The target is the bacterial FAD assembly factor SdhE.

Target sequence: MNTQINKTKWKCRRGLRELDLLFRKFSGDHLETLSKEDFDMFNSILDLEDQPLYDFIFKGTSLGNQTQEDFILQHIKKFLKQ

Starting minibinder: QMSKTLARLIILIAKLLEEELKKNGGKMSREEMFRYARKYADEFIEYLEDDSEQEIFGDLAFKLVDIILENQ

Modelled complex:
């Protein structure tokens, strides 16, 4: 049963279209392959509001959490080019 | 074939999303509506035992937001 995966996929759906597209690309290709630690980290990022996420990803404004920022830069931002 | 449970939950979430919009005077951003869609979908997922039905429900729930906002 992939209920936890499906719940996380729903959290990827964002009102800001740039975030919606980015998170859908990431989750569609990689979500089932994440370690438990990485899955939990991704979920913590998805609990953030759209505007702070947009401001970090596209404008460079700090989220106030280095571990979340490092995860986004290392794993998620590369899907902007796809 | 769509199960009776899936059909009923789709109707229910559409109704709940329309009620949220009405409570806010017909003015909610797409972001706010998506937040409610996620909230309700998370509450309803446990009633759908089939993974494929969970996926169908999620796809429709977020499409319903745009449909509802377009009909304002």
């Amino acid at each position: 049963m992939n209920t936890q995966i499906n719940k996380t996929k729903w959290k990827c759906r964002r009102g800001l279209r740039e975030l919606d597209l980015l998170f859908r690309k990431f989750s569609g290709d990689h979500l089932e392959t994440l370690s438990k630690e990485d899955f939990d980290m991704f979920n913590s990022i998805l609990d953030l509001e759209d505007q702070p996420l947009y401001d970090f990803i596209f404008k460079g404004t700090s989220l106030g959490n280095q571990t979340q920022e490092d995860f986004i830069l290392q794993h998620i931002k590369k899907f902007l080019k796809q | 074939q769509m199960s009776k449970t899936l059909a009923r939950l789709i109707i229910l979430i559409a109704k709940l999303l329309e009620e949220e919009l009405k409570k806010n005077g017909g003015k909610m951003s797409r972001e706010e509506m998506f937040r409610y869609a996620r909230k309700y979908a998370d509450e309803f997922i446990e009633y759908l035992e089939d993974d494929s039905e969970q996926e169908i429900f999620g796809d429709l729930a977020f499409k319903l937001v745009d449909i509802i906002l377009e009909n304002q």

Every structure and effect we discuss is a computed prediction, not a measurement.

## Round 1: Position 42

We begin in the binder's second helix, with isoleucine in place of Asp42. The aspartate lies against the target's Lys7 and forms a salt bridge with it. The Ile42 variant is predicted to be a stronger binder than the starting sequence, and it becomes our working design.

The salt bridge is gone, but isoleucine still rests on Lys7. Remember that lysine carries its charge on a long hydrocarbon stem, which may suit a nonpolar neighbour.

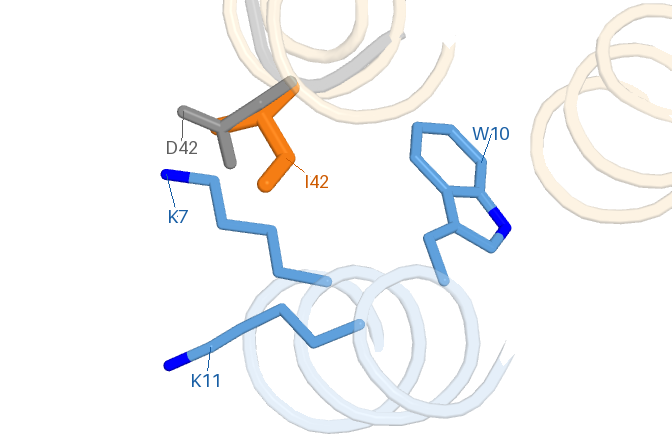
Isoleucine (orange) in place of Asp42 (gray), with the target's Lys7, Trp10 and Lys11 (blue). These views use one predicted model apiece and draw its polar contacts as dashes; only those that persist from model to model count as bonds in the text.

## Round 2: Positions 38 and 62

Next come asparagine in place of Arg38 and methionine in place of Phe62. Arg38 lies along the target's Trp10 and Lys11 and hydrogen-bonds to the backbone of Arg13, close to the like charge of Arg14. Phe62 touches Trp10 and Arg13.

After these replacements, predicted affinity is far lower, so we keep neither. The variant has no reliable placement on the target. Losing two partners of Trp10 is a plausible cause, though we cannot divide the blame.

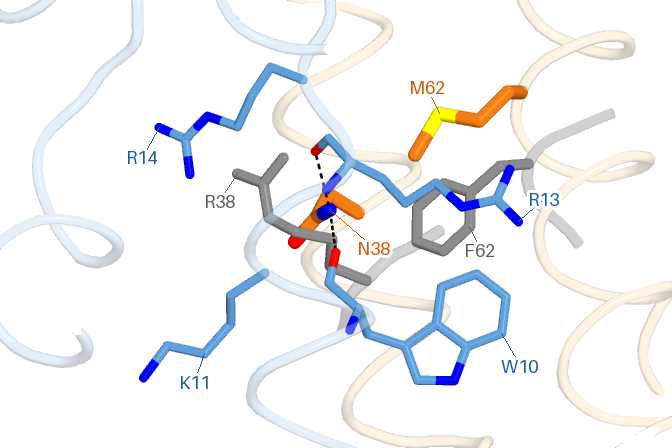
Asparagine in place of Arg38 and methionine in place of Phe62, with the target's Trp10, Lys11, Arg13 and Arg14.

## Round 3: Positions 31 and 57

Now consider serine in place of Glu31 and isoleucine in place of Phe57. Glu31 touches the target's Asp50 and bonds to its backbone, bringing negative charge near both Glu49 and Asp50. Phe57 leans on the target's Trp10.

Set against the working design, this variant is predicted to bind better, and both replacements stay. Ser31 hydrogen-bonds to Asp50, while Ile57 makes no lasting contact. Relief of charge repulsion is a likely explanation, but neither change is tested alone.

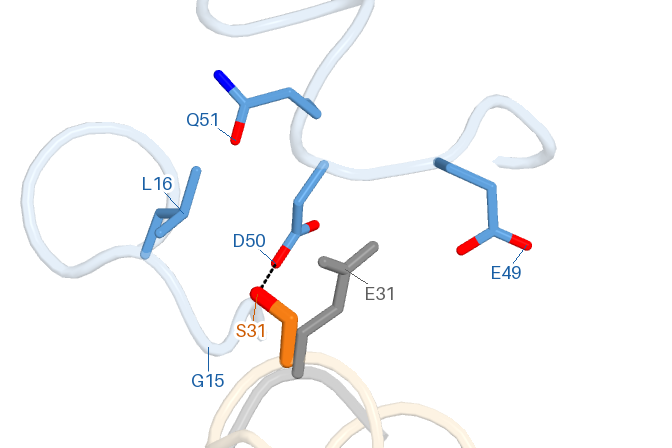
Serine in place of Glu31, with target residues including Glu49 and Asp50.

## Round 4: Positions 30, 35, 45 and 54

Here we have histidine in place of Arg30, lysine in place of Arg35, methionine in place of Ile45 and arginine in place of Gln54. On the target, Arg30 bonds to Gly15's backbone and touches Arg17, Arg35 pairs with Glu49, Ile45 meets Asn6 and Lys7, and Gln54 hydrogen-bonds to Thr3 and Asn6.

The prediction flags a large affinity loss, and the working design stands. No dependable bound arrangement emerges, perhaps because several polar contacts are disturbed at once.

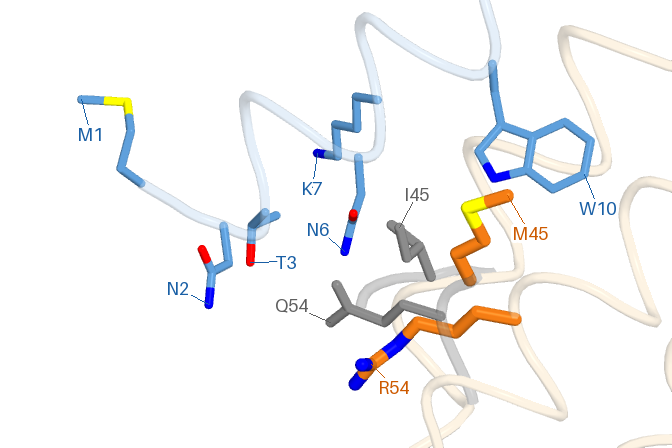
Methionine in place of Ile45 and arginine in place of Gln54, with target residues including Thr3, Asn6 and Lys7.

## Round 5: Position 30

Take glutamine in place of Arg30, by itself. The arginine reaches the target's Gly15 backbone, but also sits beside its positively charged Arg17. The Gln30 variant is modelled as a weaker binder than the working design and is dropped.

Glutamine finds no stable partner. The binder's Ser31 also loses the target's Asp50, and its Phe34 loses Gly15, while contacts grow around the target's Asn6 and Trp10. Arginine's reach apparently secures this end of the interface despite the repulsion.

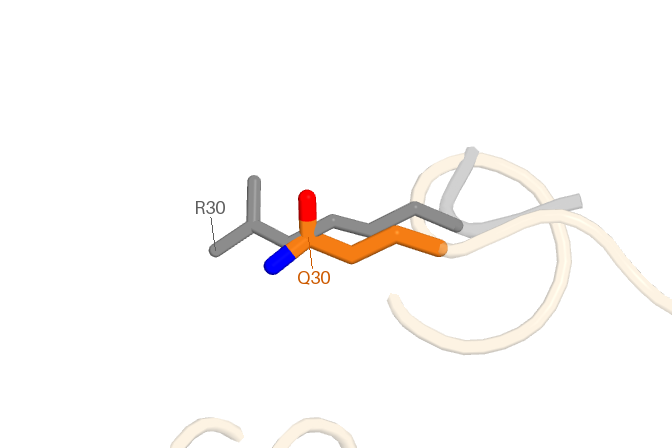
Glutamine in place of Arg30, with the old binder laid onto the new pose and no target residue near enough to draw.

## Round 6: Positions 13 and 45

This round puts glutamine in place of Ile13 and valine in place of Ile45. Ile13, in the first helix, has no regular contact with the target, whereas Ile45 touches its Asn6 and Lys7.

After the pair, predicted affinity is higher, and we carry both forward. Gln13 stays out of contact, and Val45 meets the target's Thr3 and Lys7. A smaller side chain may let the helices settle together, although an indirect effect from position 13 is possible.

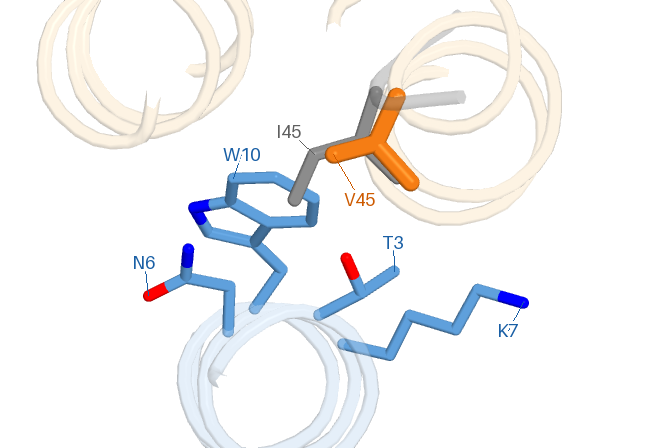
Valine in place of Ile45, with the target's Thr3, Asn6, Lys7 and Trp10.

## Round 7: Positions 35 and 42

What about isoleucine in place of Arg35, with aspartate in place of Ile42? Arg35 forms a salt bridge with the target's Glu49, and Ile42 rests against its Lys7 and Lys11.

Compared with the working design, the variant's computed binding is far worse, so we discard it. The bridge to Glu49 disappears, Asp42 touches Lys7 without regaining its original bridge, and the binder's Val45 loses Lys7. This fits a nonpolar preference at 42, but either replacement could contribute.

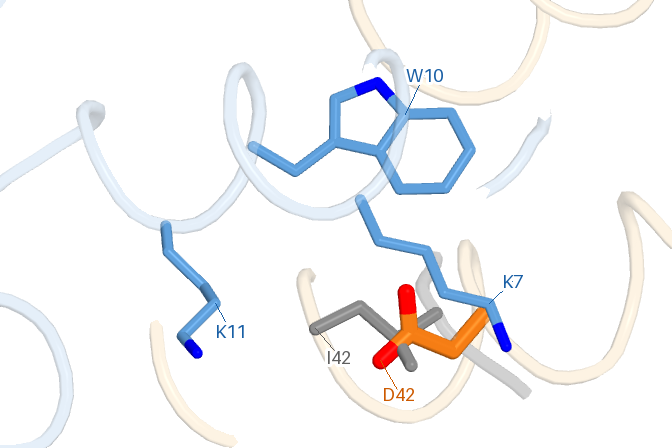
Aspartate in place of Ile42, with the target's Lys7, Trp10 and Lys11.

## Round 8: Position 41

Now we have leucine in place of Ala41, whose methyl group sits against the target's Trp10. The prediction flags an affinity loss, and alanine stays for this round.

Leucine still touches Trp10, but the binder's Val45 comes away from the target's Lys7. In this setting, the added bulk may nudge the next helical turn outward.

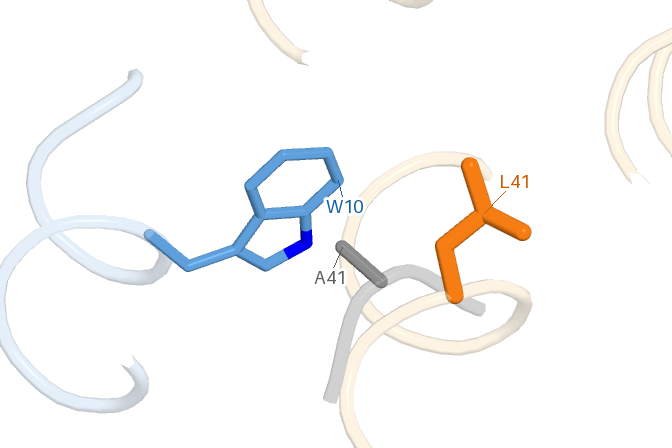
Leucine in place of Ala41, with the target's Trp10.

## Round 9: Positions 4, 41, 50 and 55

Leucine in place of Ala41 returns beside the target's Trp10, joined by proline in place of Lys4, threonine in place of Asp50 and valine in place of Glu55. The binder's Lys4 and Asp50 have no lasting target contacts, and its Glu55 only grazes Asn6 and Trp10.

This variant is predicted to be a stronger binder than the working design, and all four replacements are adopted. Pro4 makes no steady contact, while Thr50 and Val55 brush the target's Met1 and Asn6, respectively. Leu41 stays on Trp10, and the binder's Gln54 gains packing against Asn6 and a backbone hydrogen bond to Trp10. Meanwhile, its Ile42 loosens from the target's lysines, and its Glu46 loses a salt bridge to Lys7.

Notice how context matters: the accompanying changes may allow a shifted fit that accommodates leucine.

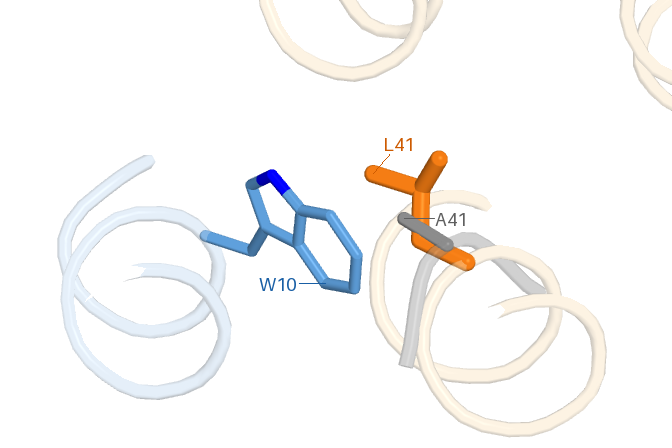
Leucine in place of Ala41 in this combination, with the target's Trp10.

## Round 10: Positions 31 and 55

Next are threonine in place of Ser31 and tyrosine in place of Val55. Ser31 hydrogen-bonds to the target's Asp50, and Val55 just reaches its Asn6.

After these changes, expected affinity is much lower, and neither is kept. There is no trustworthy bound structure to inspect. Both side chains grow, so crowding at either site is a possibility.

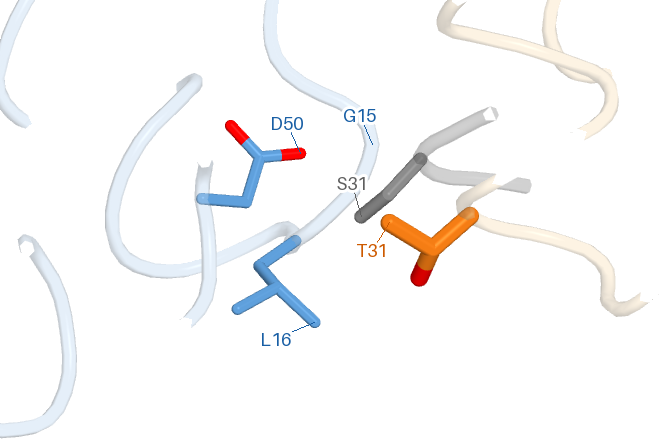
Threonine in place of Ser31, with the target's Gly15, Leu16 and Asp50.

## Round 11: Positions 41, 49, 54 and 55

We turn to tryptophan in place of both Leu41 and Glu49, serine in place of Gln54 and aspartate in place of Val55. Leu41 touches the target's Trp10, and Gln54 engages its Thr3, Asn6 and Trp10. The binder's Glu49 and Val55 skim Met1 and Asn6, respectively.

Weighed against the working design, binding is predicted to be far worse, and we move on without them. Trp41 still meets Trp10, but the other new residues make only glancing contacts. Serine's shorter reach may be part of the cost, and a new salt bridge from the binder's Asp59 to the target's Arg13 does not rescue the variant.

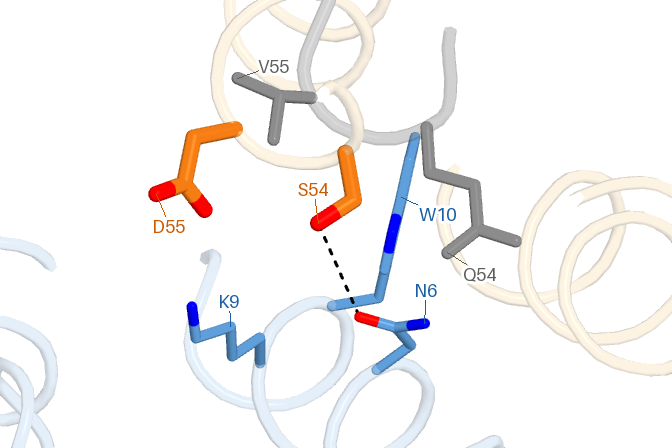
Serine in place of Gln54 and aspartate in place of Val55, with the old binder laid onto the new pose beside the target's Asn6, Lys9 and Trp10.

## Round 12: Positions 30 and 49

Consider tyrosine in place of Arg30 and isoleucine in place of Glu49. Arg30 contacts the target's Gly15 and Arg17, while Glu49, in a binder loop, grazes the target's Met1.

The prediction flags a large drop in affinity, so the working design holds. The binder cannot be placed with confidence, possibly because a rigid ring cannot reproduce arginine's bond to the Gly15 backbone.

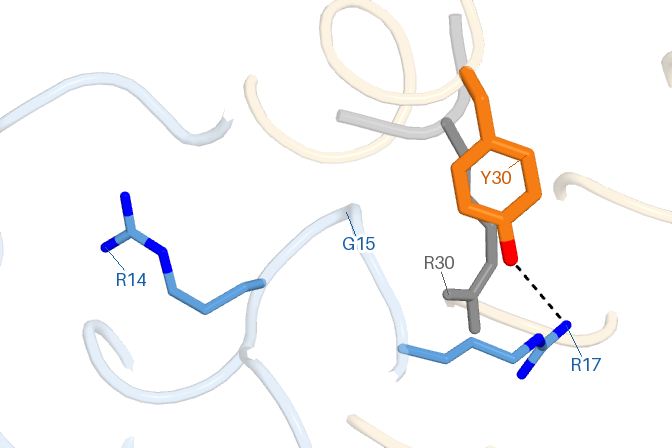
Tyrosine in place of Arg30, with the target's Arg14, Gly15 and Arg17.

## Round 13: Position 62

In the third helix, we have leucine in place of Phe62, whose ring lies against the target's Trp10 and Arg13. The Leu62 variant is predicted to be a much weaker binder than the working design and is set aside.

Leucine only brushes the target's Arg13, Arg14, Gly15 and Asp20. Being hydrophobic seems insufficient here, since a broad aromatic face probably fits tryptophan and arginine better.

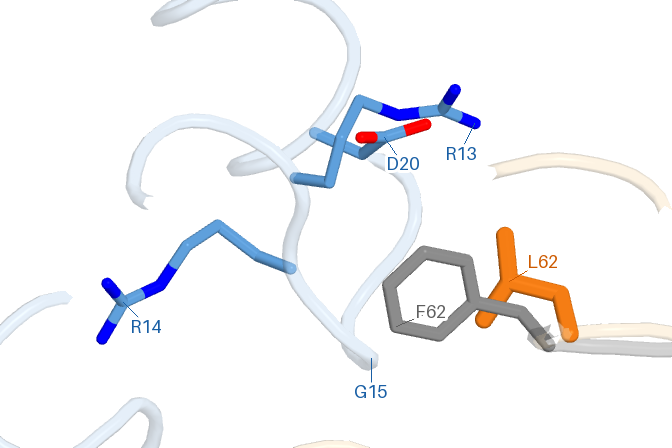
Leucine in place of Phe62, with the old binder laid onto the new pose beside the target's Arg13, Arg14, Gly15 and Asp20.

## Round 14: Position 34

Now take glutamine in place of Phe34, which covers the target's loop at Arg13, Arg14 and Gly15. After this replacement, computed affinity is far lower, and phenylalanine stays.

No convincing complex is predicted. Glycine leaves the loop's backbone exposed, and a flat ring probably covers it better than a flexible polar chain can.

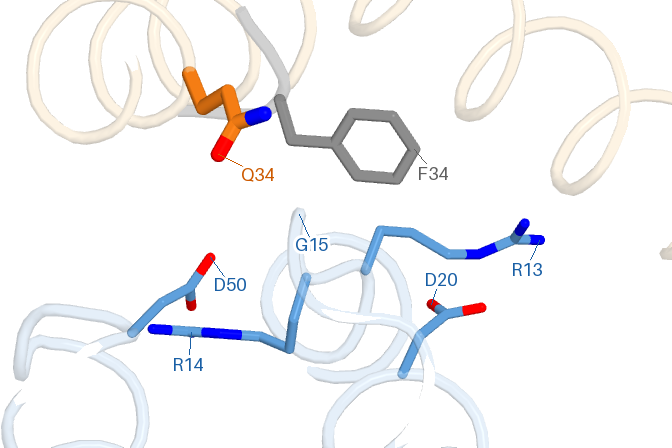
Glutamine in place of Phe34, with target residues including Arg13, Arg14 and Gly15.

## Round 15: Positions 30 and 49 again

This time, glutamate in place of Arg30 accompanies isoleucine in place of Glu49. Recall that Arg30 bonds to the target's Gly15 beside its positive Arg17, while the binder's Glu49 scarcely reaches Met1.

Against the working design, modelled binding is far worse, and both are rejected. We get no reliable pose, although glutamate might have attracted Arg17. Its inability to donate arginine's hydrogen bond may matter more, though Ile49 is never tested alone.

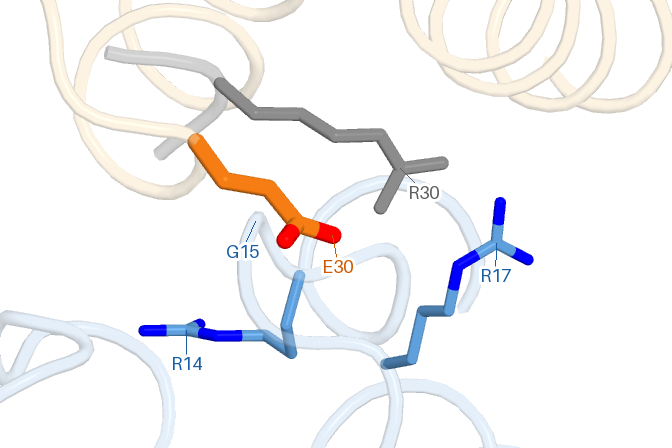
Glutamate in place of Arg30, with the target's Arg14, Gly15 and Arg17.

## Round 16: Positions 31, 34, 35 and 55

Here come arginine in place of Ser31, serine in place of Phe34, alanine in place of Arg35 and isoleucine in place of Val55. On the target, Ser31 bonds to Asp50, Phe34 covers Arg13 through Gly15, and Val55 skims Asn6. Arg35 by now has no steady partner.

The prediction flags a severe affinity loss, and nothing carries forward. The binding arrangement is uncertain. Removing the Phe34 ring could suffice, given round 14, but the others may contribute.

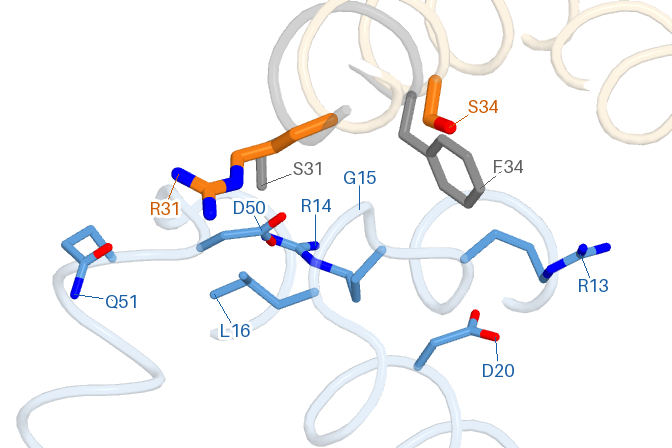
Arginine in place of Ser31 and serine in place of Phe34, with target residues including Arg13, Arg14, Gly15 and Asp50.

## Round 17: Positions 34, 38, 49 and 50

We now have tyrosine in place of Phe34, proline in place of Arg38, aspartate in place of Glu49 and histidine in place of Thr50. Phe34 and Arg38 together contact the target's Trp10, Lys11 and Arg13 through Gly15, while the two loop residues graze its Met1.

This variant is expected to be a far weaker binder than the working design, so we leave it. No secure placement emerges. Proline removes arginine's contacts and may distort the second helix, so we cannot judge tyrosine separately.

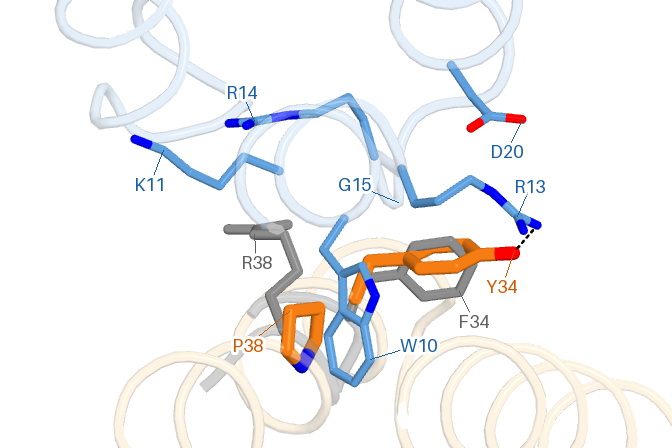
Tyrosine in place of Phe34 and proline in place of Arg38, with target residues including Trp10, Lys11, Arg13 and Gly15.

## Round 18: Positions 31 and 42

Next, tyrosine in place of Ser31 joins valine in place of Ile42. Ser31 bonds to the target's Asp50, and Ile42 now only skims its Trp10 and Lys11.

After these replacements, predicted affinity is much lower, and neither stays. Tyr31 meets the target's Gly15 and Leu16 instead of Asp50, and Val42 rests on Trp10. The binder's Arg30 loses its packing against Gly15, and its Gln54 loses Trp10, suggesting that the large ring may displace the binder.

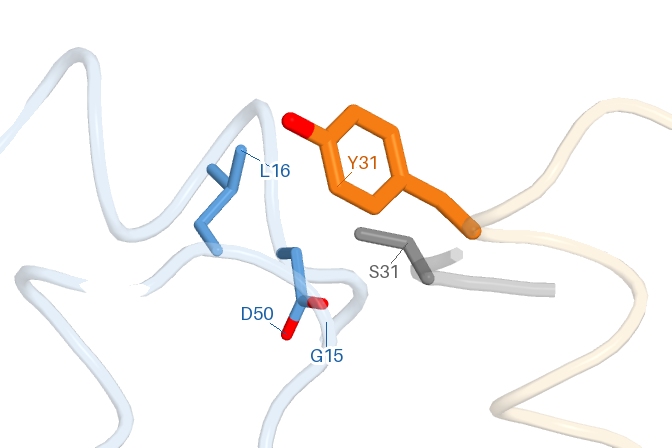
Tyrosine in place of Ser31, with the target's Gly15, Leu16 and Asp50.

## Round 19: Positions 30, 34, 38 and 48

Consider tryptophan in place of Arg30, histidine in place of Phe34, glutamate in place of Arg38 and phenylalanine in place of Leu48. The arginines bond to the target's backbone at Gly15 and Arg13, Phe34 covers that loop, and Leu48 brushes the target's Trp10.

Compared with the working design, binding is predicted to be far worse, and the variant is dropped. It has no credible pose, probably because three partners of the same loop change together.

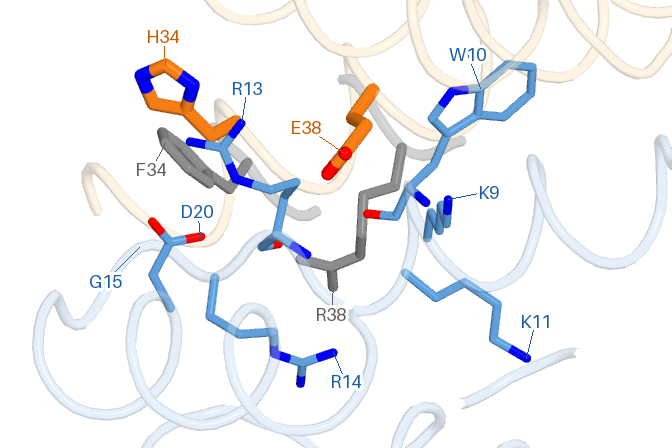
Glutamate in place of Arg38 and histidine in place of Phe34, with the variant laid onto the earlier design's pose near the target's Trp10, Arg13, Arg14 and Gly15.

## What this target wants

The best design is the one from round 9, which also carries the replacements from rounds 1, 3 and 6. It is predicted to bind far better than the start, with a confidently modelled interface.

Final sequence: QMSPTLARLIILQAKLLEEELKKNGGKMSRSEMFRYARKYLIEFVEYLETDSEQVIIGDLAFKLVDIILENQ

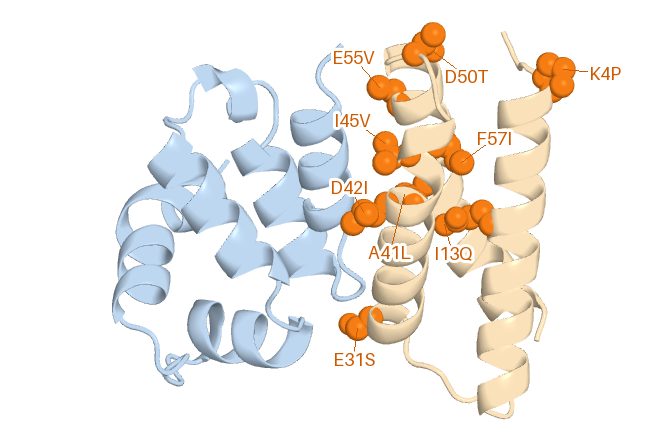
The final complex, with the target pale blue, the binder pale orange and side chains that differ from the start as orange spheres.

Along the target's stretch from Arg13 to Arg17, the predictions favor a binder with phenylalanine at 34 and 62 and arginine at 30 and 38. The rings supply flat packing surfaces, and the arginines reach the backbone despite nearby positive charge. Single replacements support 30, 34 and 62, while the case for 38 rests on combinations.

Opposite the target's Asp50, they favor a small, neutral hydrogen-bonding residue, serine, at binder position 31. Along the target's Thr3 to Trp10 helix, they favor glutamine at 54 for hydrogen bonds and nonpolar side chains at 41, 42 and 45. Much of that evidence comes from grouped changes, and leucine at 41 is favored only in company.

The predictions argue against removing either aromatic ring, or giving up a backbone hydrogen bond merely to match charges. More tentatively, they discourage enlarging position 31, replacing Gln54 or putting proline into the second helix.